Mutations in a nanobody designed against Protein C10

The target was Protein C10 from Coccoidea.

Target sequence: MESNHLQTPEYQVSVILLQILEKLKEEPAASKLKSAKVLAGNDSMRIMQYVLPIVMQVQMEVLKINGYEDTRESLMKFTQLVKDLEERDTAIKNLHDVLKSHYLPHVTVYHDKGSSLTLYD

Starting nanobody, numbered sequentially rather than by an antibody scheme: EVQLVESGGGLVQPGGSLRLSCAASGRSISDLPVGWFRQAPGQEREFVALIIGILFITDYSDSAKGRFTISRDNAKNTVYLQMNSLKPEDTGVYFCAAGDIDEPDSYYWGQGTQVTVSS

Backbone model:
Amino acid sequence: MESNHLQTPEYQVSVILLQILEKLKEEPAASKLKSAKVLAGNDSMRIMQYVLPIVMQVQMEVLKINGYEDTRESLMKFTQLVKDLEERDTAIKNLHDVLKSHYLPHVTVYHDKGSSLTLYD
Amino acid sequence: EVQLVESGGGLVQPGGSLRLSCAASGRSISDLPVGWFRQAPGQEREFVALIIGILFITDYSDSAKGRFTISRDNAKNTVYLQMNSLKPEDTGVYFCAAGDIDEPDSYYWGQGTQVTVSS
Repeated sequence: MESNHLQTPEYQVSVILLQILEKLKEEPAASKLKSAKVLAGNDSMRIMQYVLPIVMQVQMEVLKINGYEDTRESLMKFTQLVKDLEERDTAIKNLHDVLKSHYLPHVTVYHDKGSSLTLYD
Repeated sequence: EVQLVESGGGLVQPGGSLRLSCAASGRSISDLPVGWFRQAPGQEREFVALIIGILFITDYSDSAKGRFTISRDNAKNTVYLQMNSLKPEDTGVYFCAAGDIDEPDSYYWGQGTQVTVSS
């Protein structure tokens, strides 16, 4: 058991994802997202135009706080790390799915590892 | 700056398959959002699928889910749409589009490729 590995890649990635999710709930992002989602409606083109940039900007800001460069390349590298880890870490998978749900309304959020649940609420 | 050329359209019977290609030139599209859209005569252009390469995200319209798969080949600077279990309702001109996240009102569109699903 690796209970003392709080500096593991899994732990660090989870902290960053949580920071991103919290920042999306805070101002100014929360109001910007609310307005952008109204403007976009269900139109995928408008979602790409109005919603996605807000989410990407928040991700890059949080990455900068955590020692990454504030660049699209850093975002890509971080996201690749998330994708690699989520294959074996259900908590990371769930956090990543919650993040994607801001612009991918059909993302299924799993309740437990190895289980698939339809998110009721 | 980015030029997109769709190919792979054609006539196919219901239940058949086609693979569309969106070949890009002028700039790498590996870090751009790329989508597939379709338009039937007299209808508005509708979303089919998207891929956001730097986020490793794919998404599909309700009509495409389970039948269509979007993918990319960065070495060929190309995005694909694999269309299976085709229906007459899938008939239309298919366009690819690439966005620029730094300029969200700017999109690059291809000229389109015709897909016809008919017996």

All structures and binding outcomes described here came from computation, and none was measured.

1. F56L, in CDR2, left predicted affinity about the same as that of the starting design, the initial reference. Phe56 had rested against the target's Thr79, Gln80 and Lys83. Leucine kept those neighbors and added a backbone hydrogen bond to Lys83, suggesting that an aromatic ring was dispensable here.

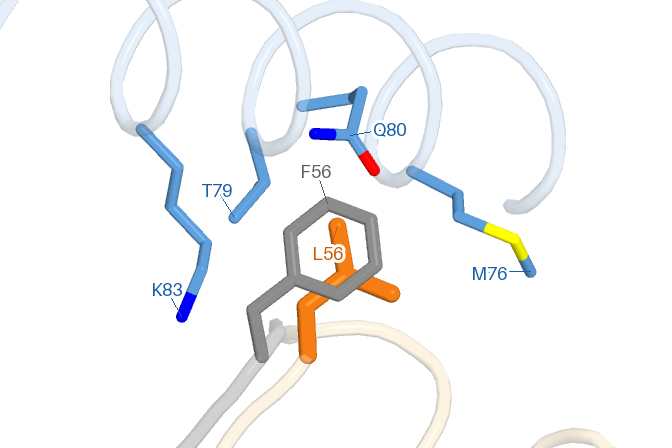
F56L beside target Thr79, Gln80 and Lys83, with the old side chain gray, the new one orange and the target's residues blue. These views use one predicted model apiece and draw its polar contacts as dashes; the discussion ignores those that don't recur across predictions.

2. I57V/Y107R was computed to be neutral. In CDR2, the shorter Val57 retained the target's Tyr103 and Leu104 but no longer reached Lys100. In CDR3, Arg107 lay against target Met45 as the tyrosine had, while replacing packing on Gln49 with a hydrogen bond. Arginine's aliphatic stem and polar tip plausibly suited this mixed surface.

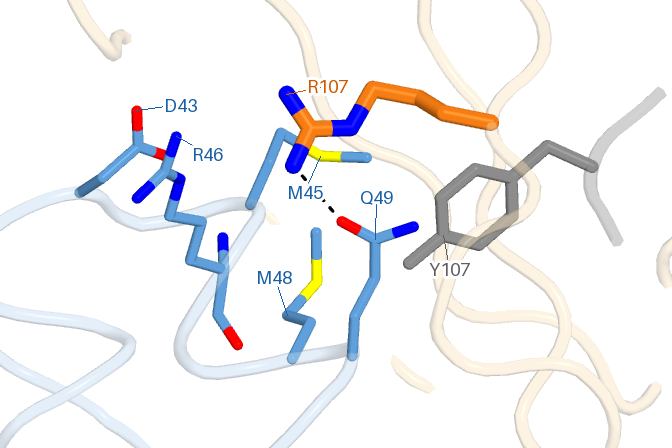
Y107R with target Met45, Arg46 and Gln49.

3. With I54E/F56S, predicted affinity was essentially unchanged. Ile54 in CDR2 had touched the target's Met56 and Met76, whereas glutamate kept Met76 and formed a salt bridge with Arg72. Ser56 gave up the ring's packing and made only a backbone hydrogen bond to target Lys83. New polar interactions may have offset the lost nonpolar contact.

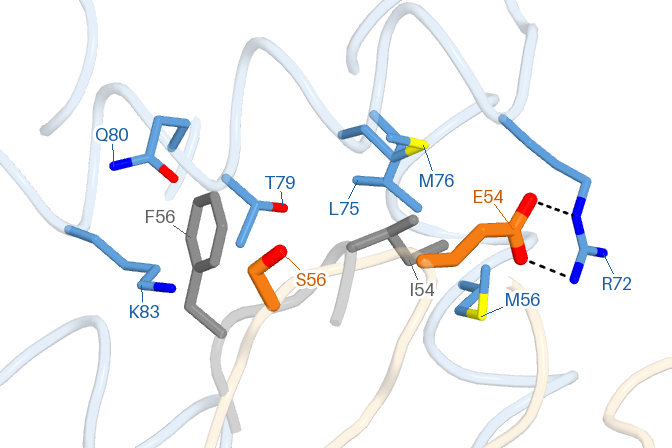
I54E/F56S near target Arg72, Met76 and Lys83.

4. I54L alone made no appreciable difference to predicted affinity. Leucine preserved the contacts with target Met56 and Met76 and also reached Arg72. The site appeared to accept either isomer.

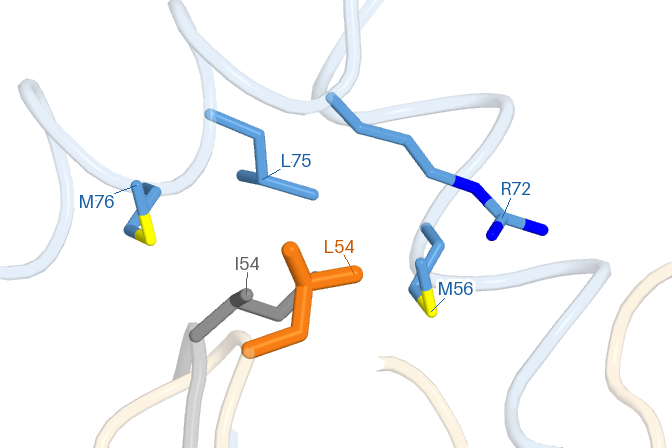
I54L among target Met56, Arg72 and Met76.

5. I54L/F56L/D105E was also computed to be neutral. This time Leu54 met target Arg72 instead of the methionines, and Leu56 lost Thr79 but kept Gln80 and Lys83, with a backbone hydrogen bond to the latter. Position 105 in CDR3 only grazed target Gln49 and Tyr50 with either acidic side chain.

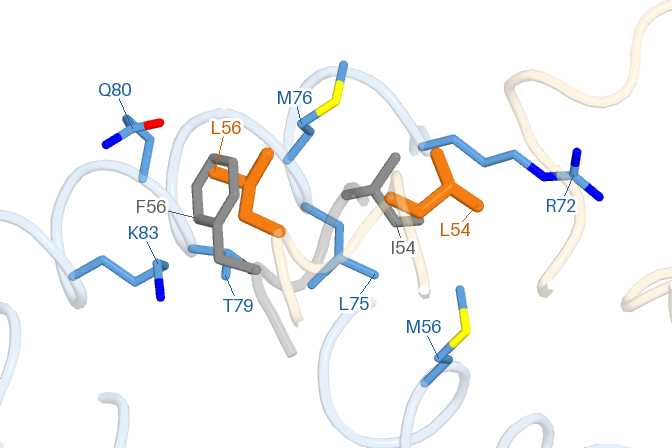
F56L and I54L with target Arg72, Gln80 and Lys83.

6. Predicted affinity held level with R27W/I57V. Arg27 in CDR1 had sat near the target's Arg72, and tryptophan removed this pairing of like charges without finding a stable contact of its own. Val57 kept target Lys100 and Leu104 but lost Tyr103. Any relief of repulsion brought no net benefit, and the starting design remained the reference.

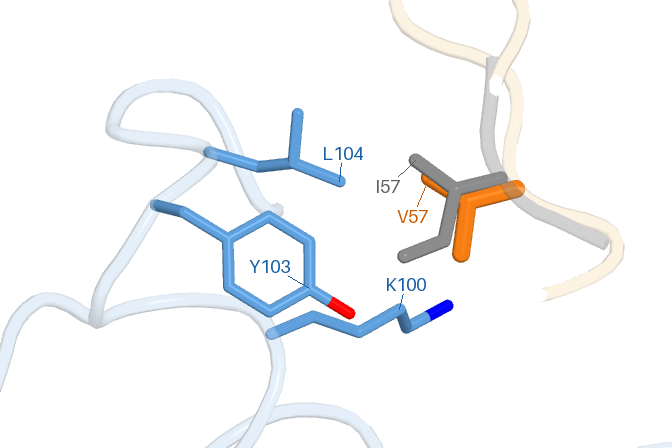
I57V facing target Lys100, Tyr103 and Leu104.

7. D31Y/L55V/I57L had lower predicted affinity, and the binder shifted on the target. In CDR1, Tyr31 leaned on target Arg72, which the aspartate had only brushed. In CDR2, Val55 touched Tyr103 in place of leucine's partner Leu75, while Leu57 kept isoleucine's contacts. Shortening residue 55 may have unseated the loop, although this variant could not separate the mutations.

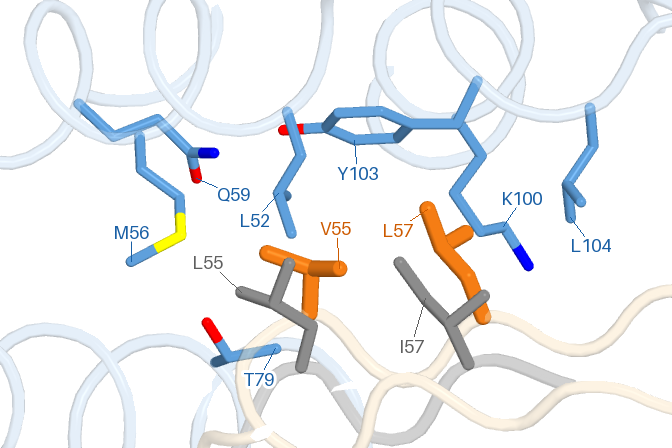
L55V and I57L near target Lys100, Tyr103 and Leu104.

8. D31Q/L55W/D100Y was computed to be strongly unfavorable. No reliable binding arrangement emerged, so new contacts could not be assigned. In the reference, Asp31 had been marginal to the interface, Asp100 in CDR3 had lacked a consistent partner, and Leu55 had packed against target Leu75. Tryptophan may have been too bulky for that site, but the other mutations could also have contributed.

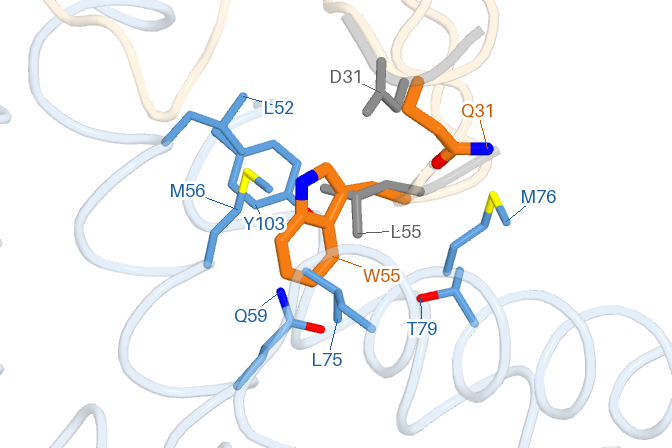
L55W and D31Q, with the variant laid onto the earlier design's pose, shown with target Leu52, Met56, Leu75 and Tyr103.

9. T58I, in CDR2, left predicted affinity much as it was. Threonine had skimmed the target's Leu104, and isoleucine instead touched Leu117 near the target's C terminus. This peripheral hydrophobic contact seemed to be worth little.

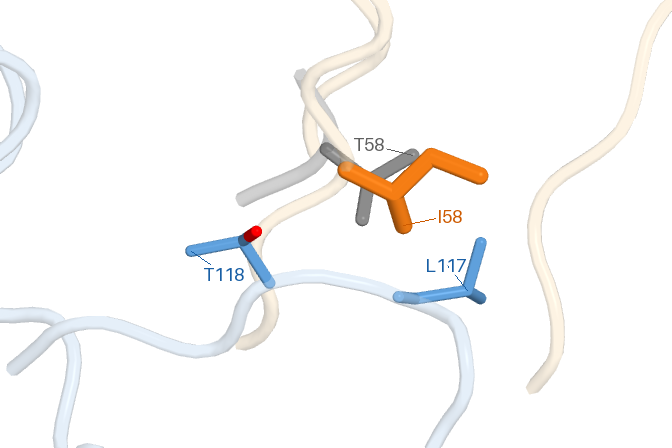
T58I with target Leu117 and Thr118.

10. I52L, in CDR2, gave higher predicted affinity and became the reference. Isoleucine had contacted the target's Met48 and Leu52, and leucine kept only target Leu52. Around it, binder Leu50 gained Ser44 and Met45, and binder Leu55 gained target Leu52, while binder residues 54, 57 and 101 lost contact with Met76, Lys100 and Met56, respectively. Moving the side-chain branch away from the backbone may have let the loop settle better against the hydrophobic helix face.

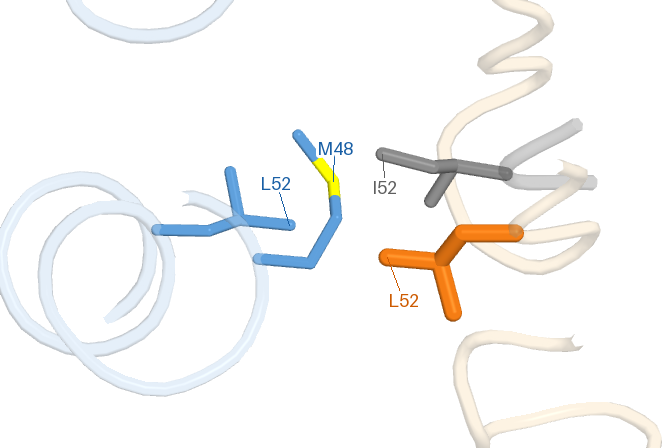
I52L against target Met48 and Leu52.

11. G53V, added next to it, was computed to be favorable and was carried forward. Neither glycine nor valine made a lasting contact with the target, but binder Ile54 regained Met76 and binder Ile101 regained Met56. The benefit was probably indirect, perhaps because valine restricted a flexible CDR2 backbone to a useful shape.

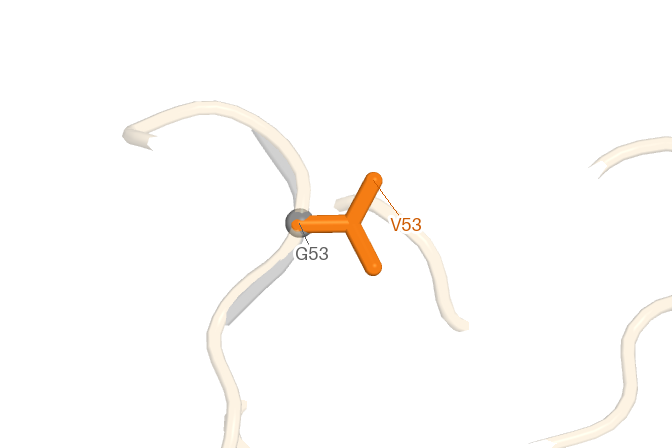
G53V, with no target residue close enough to be drawn.

12. Predicted affinity was lower with F56P. In the reference, Phe56 spanned target Met76, Thr79, Gln80 and Lys83, whereas proline kept only Thr79 and a backbone hydrogen bond to Lys83. The salt bridge from binder Asp31 to target Arg72 also disappeared. Since serine had been tolerated here alongside I54E, proline's constraint on the backbone was a likelier cause than lost bulk alone.

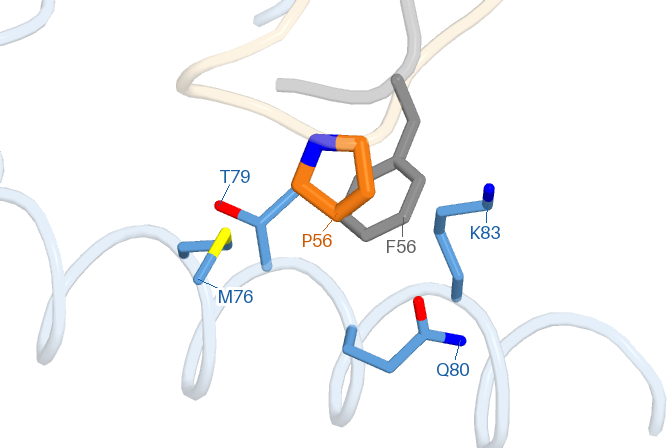
F56P beside target Met76, Thr79, Gln80 and Lys83.

13. G35L/I57V/G99V had higher predicted affinity and replaced the reference. Both glycines had been only in fleeting contact with the target. Leu35 in CDR1 now packed against its Ser44, Met45 and Met48, and Val99 in CDR3 against Met45, Met48 and Gln49. Val57 kept Leu104 but relinquished target Met48, Leu52 and Tyr103. Filling empty space over the methionines was a plausible explanation, though none of the mutations was tested alone.

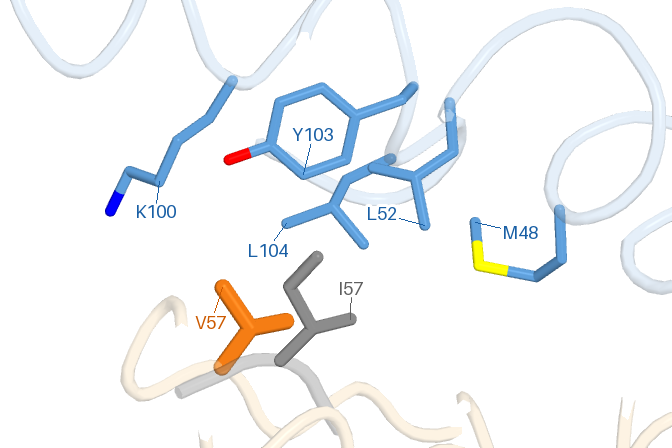
I57V with target Met48, Leu52, Tyr103 and Leu104.

14. D31G/D59A was computed to be neutral. Gly31 abandoned the salt bridge to target Arg72. In CDR2, Asp59 had lain against target Leu104 and His106, while alanine scarcely reached Leu104. Neither aspartate appeared essential, perhaps because exposed charged groups gain little by trading water for a protein partner.

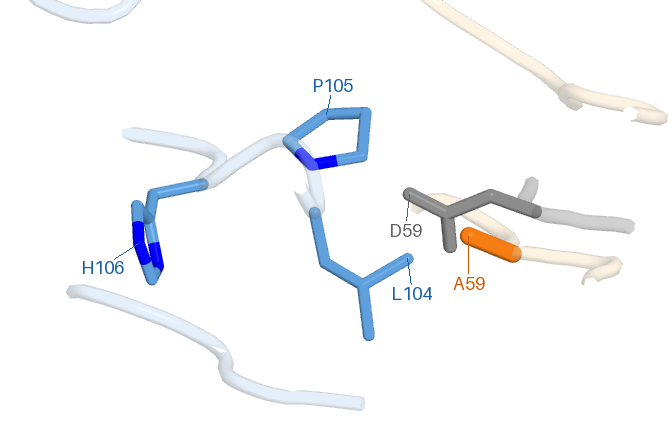
D59A near target Leu104 and His106.

15. V57F left predicted affinity about level. Valine had touched target Leu104, and the ring extended that contact to Tyr103. There was evidently room for a larger hydrophobic group, but no clear reward for it.

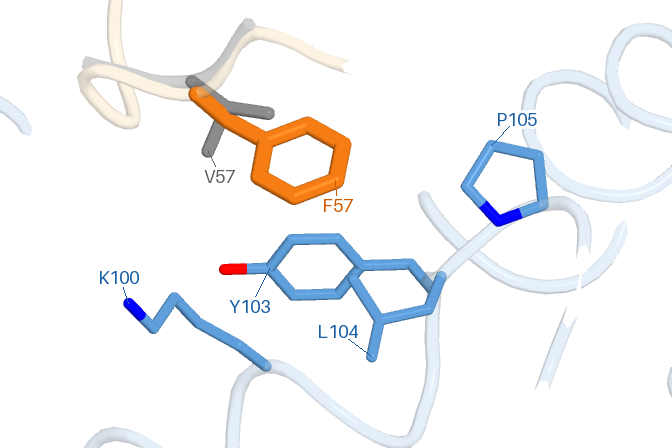
V57F facing target Tyr103 and Leu104.

16. L50I, in CDR2, was computed to be unfavorable. Both isomers packed against target Met48, and the only contact lost elsewhere was between binder Pro104 and target Tyr50. The contacts did not readily explain the result, though branching next to the backbone may have fitted poorly here.

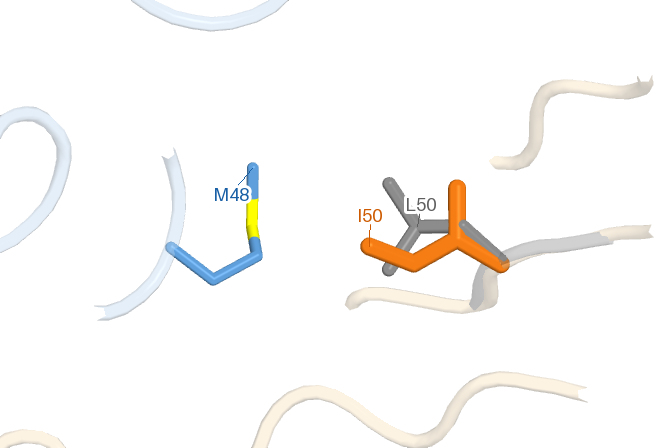
L50I at target Met48, with the old binder laid onto the new pose.

17. D31N/D59R produced no clear change in predicted affinity. Asn31 lost the salt bridge to target Arg72, and Arg59 kept Leu104 but not His106. Tolerance of a charge reversal again suggested that position 59 did not depend on an acid.

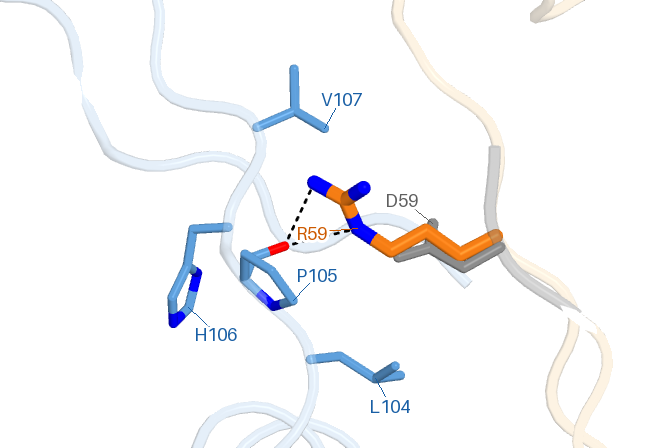
D59R near target Leu104 and His106.

18. With P33V/I54L, predicted affinity was higher, and the variant became the reference. Val33 in CDR1 contacted target Met48 as proline had, and residue 54 moved from target Met56 to Met76. Binder Leu55 exchanged Tyr103 for Thr79, and binder Pro104 exchanged Tyr50 for Pro53, pointing to a broader adjustment of the loops. I54L had been neutral in the starting design, but the background had since changed, so neither mutation could be credited alone.

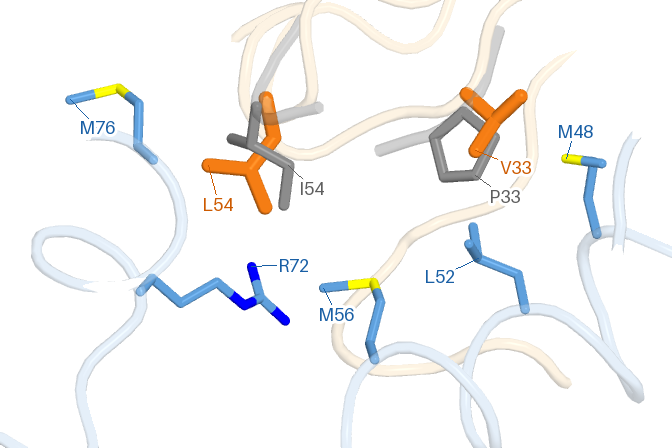
I54L and P33V with target Met48, Met56 and Met76.

19. V57F, repeated on this reference, was again computed to be neutral and was not kept. The ring added target Lys100 and Tyr103 to valine's contact with Leu104. Meanwhile, binder Leu55, Ala97 and Val99 lost contact with Thr79, Met45 and Met48, respectively, so local gains may have been canceled elsewhere.

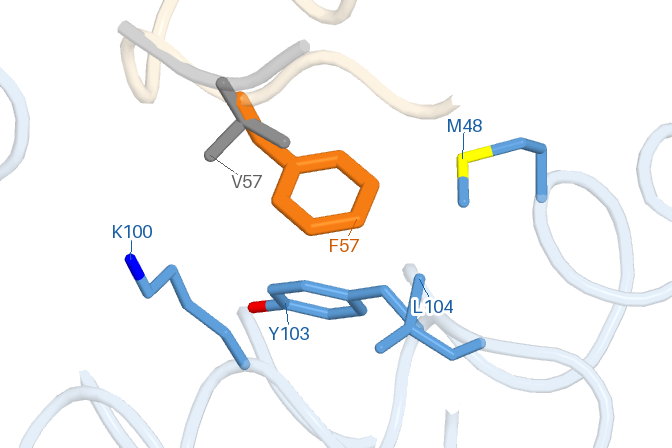
V57F with target Lys100, Tyr103 and Leu104.

The best design was variant 18, which carried P33V/G35L/I52L/G53V/I54L/I57V/G99V. Its predicted affinity was far higher than that of the starting design, and its interface was modeled with confidence.

Final sequence: EVQLVESGGGLVQPGGSLRLSCAASGRSISDLVVLWFRQAPGQEREFVALILVLLFVTDYSDSAKGRFTISRDNAKNTVYLQMNSLKPEDTGVYFCAAVDIDEPDSYYWGQGTQVTVSS

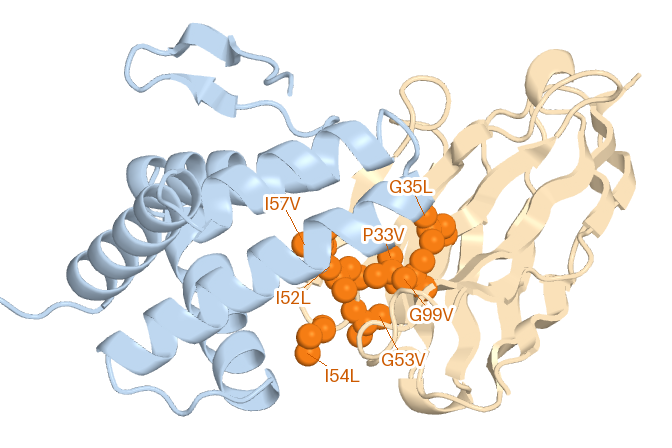
The whole final complex, with the target pale blue, the binder pale orange and the side chains that differ from the start as orange spheres.

The predictions favored close hydrophobic coverage of the target's helical surface. Around target Met45 and Met48, this came from aliphatic side chains at binder positions 33, 35, 50 and 99, supported by Ala97, Tyr107 and framework Phe47 and Trp109. In CDR2, leucine was preferred to isoleucine at both 50 and 52, and valine to glycine at 53, despite its lack of target contact. Binder Leu54, Leu55 and Phe56 covered the helix bearing target Leu75, Met76 and Thr79. In CDR3, Ile101 packed against target Met56 and Arg72, and Asp102 formed a salt bridge with Arg72, although neither was varied.

Position 57 accepted small or large hydrophobic side chains against target Leu104, and positions 54, 56 and 59 tolerated varied chemistry. Changes in peripheral charge brought no computed gain. The predictions argued against proline at 56 and isoleucine at 50. They also favored keeping Leu55, since both variants that replaced it were computed to be unfavorable, though each carried other mutations as well.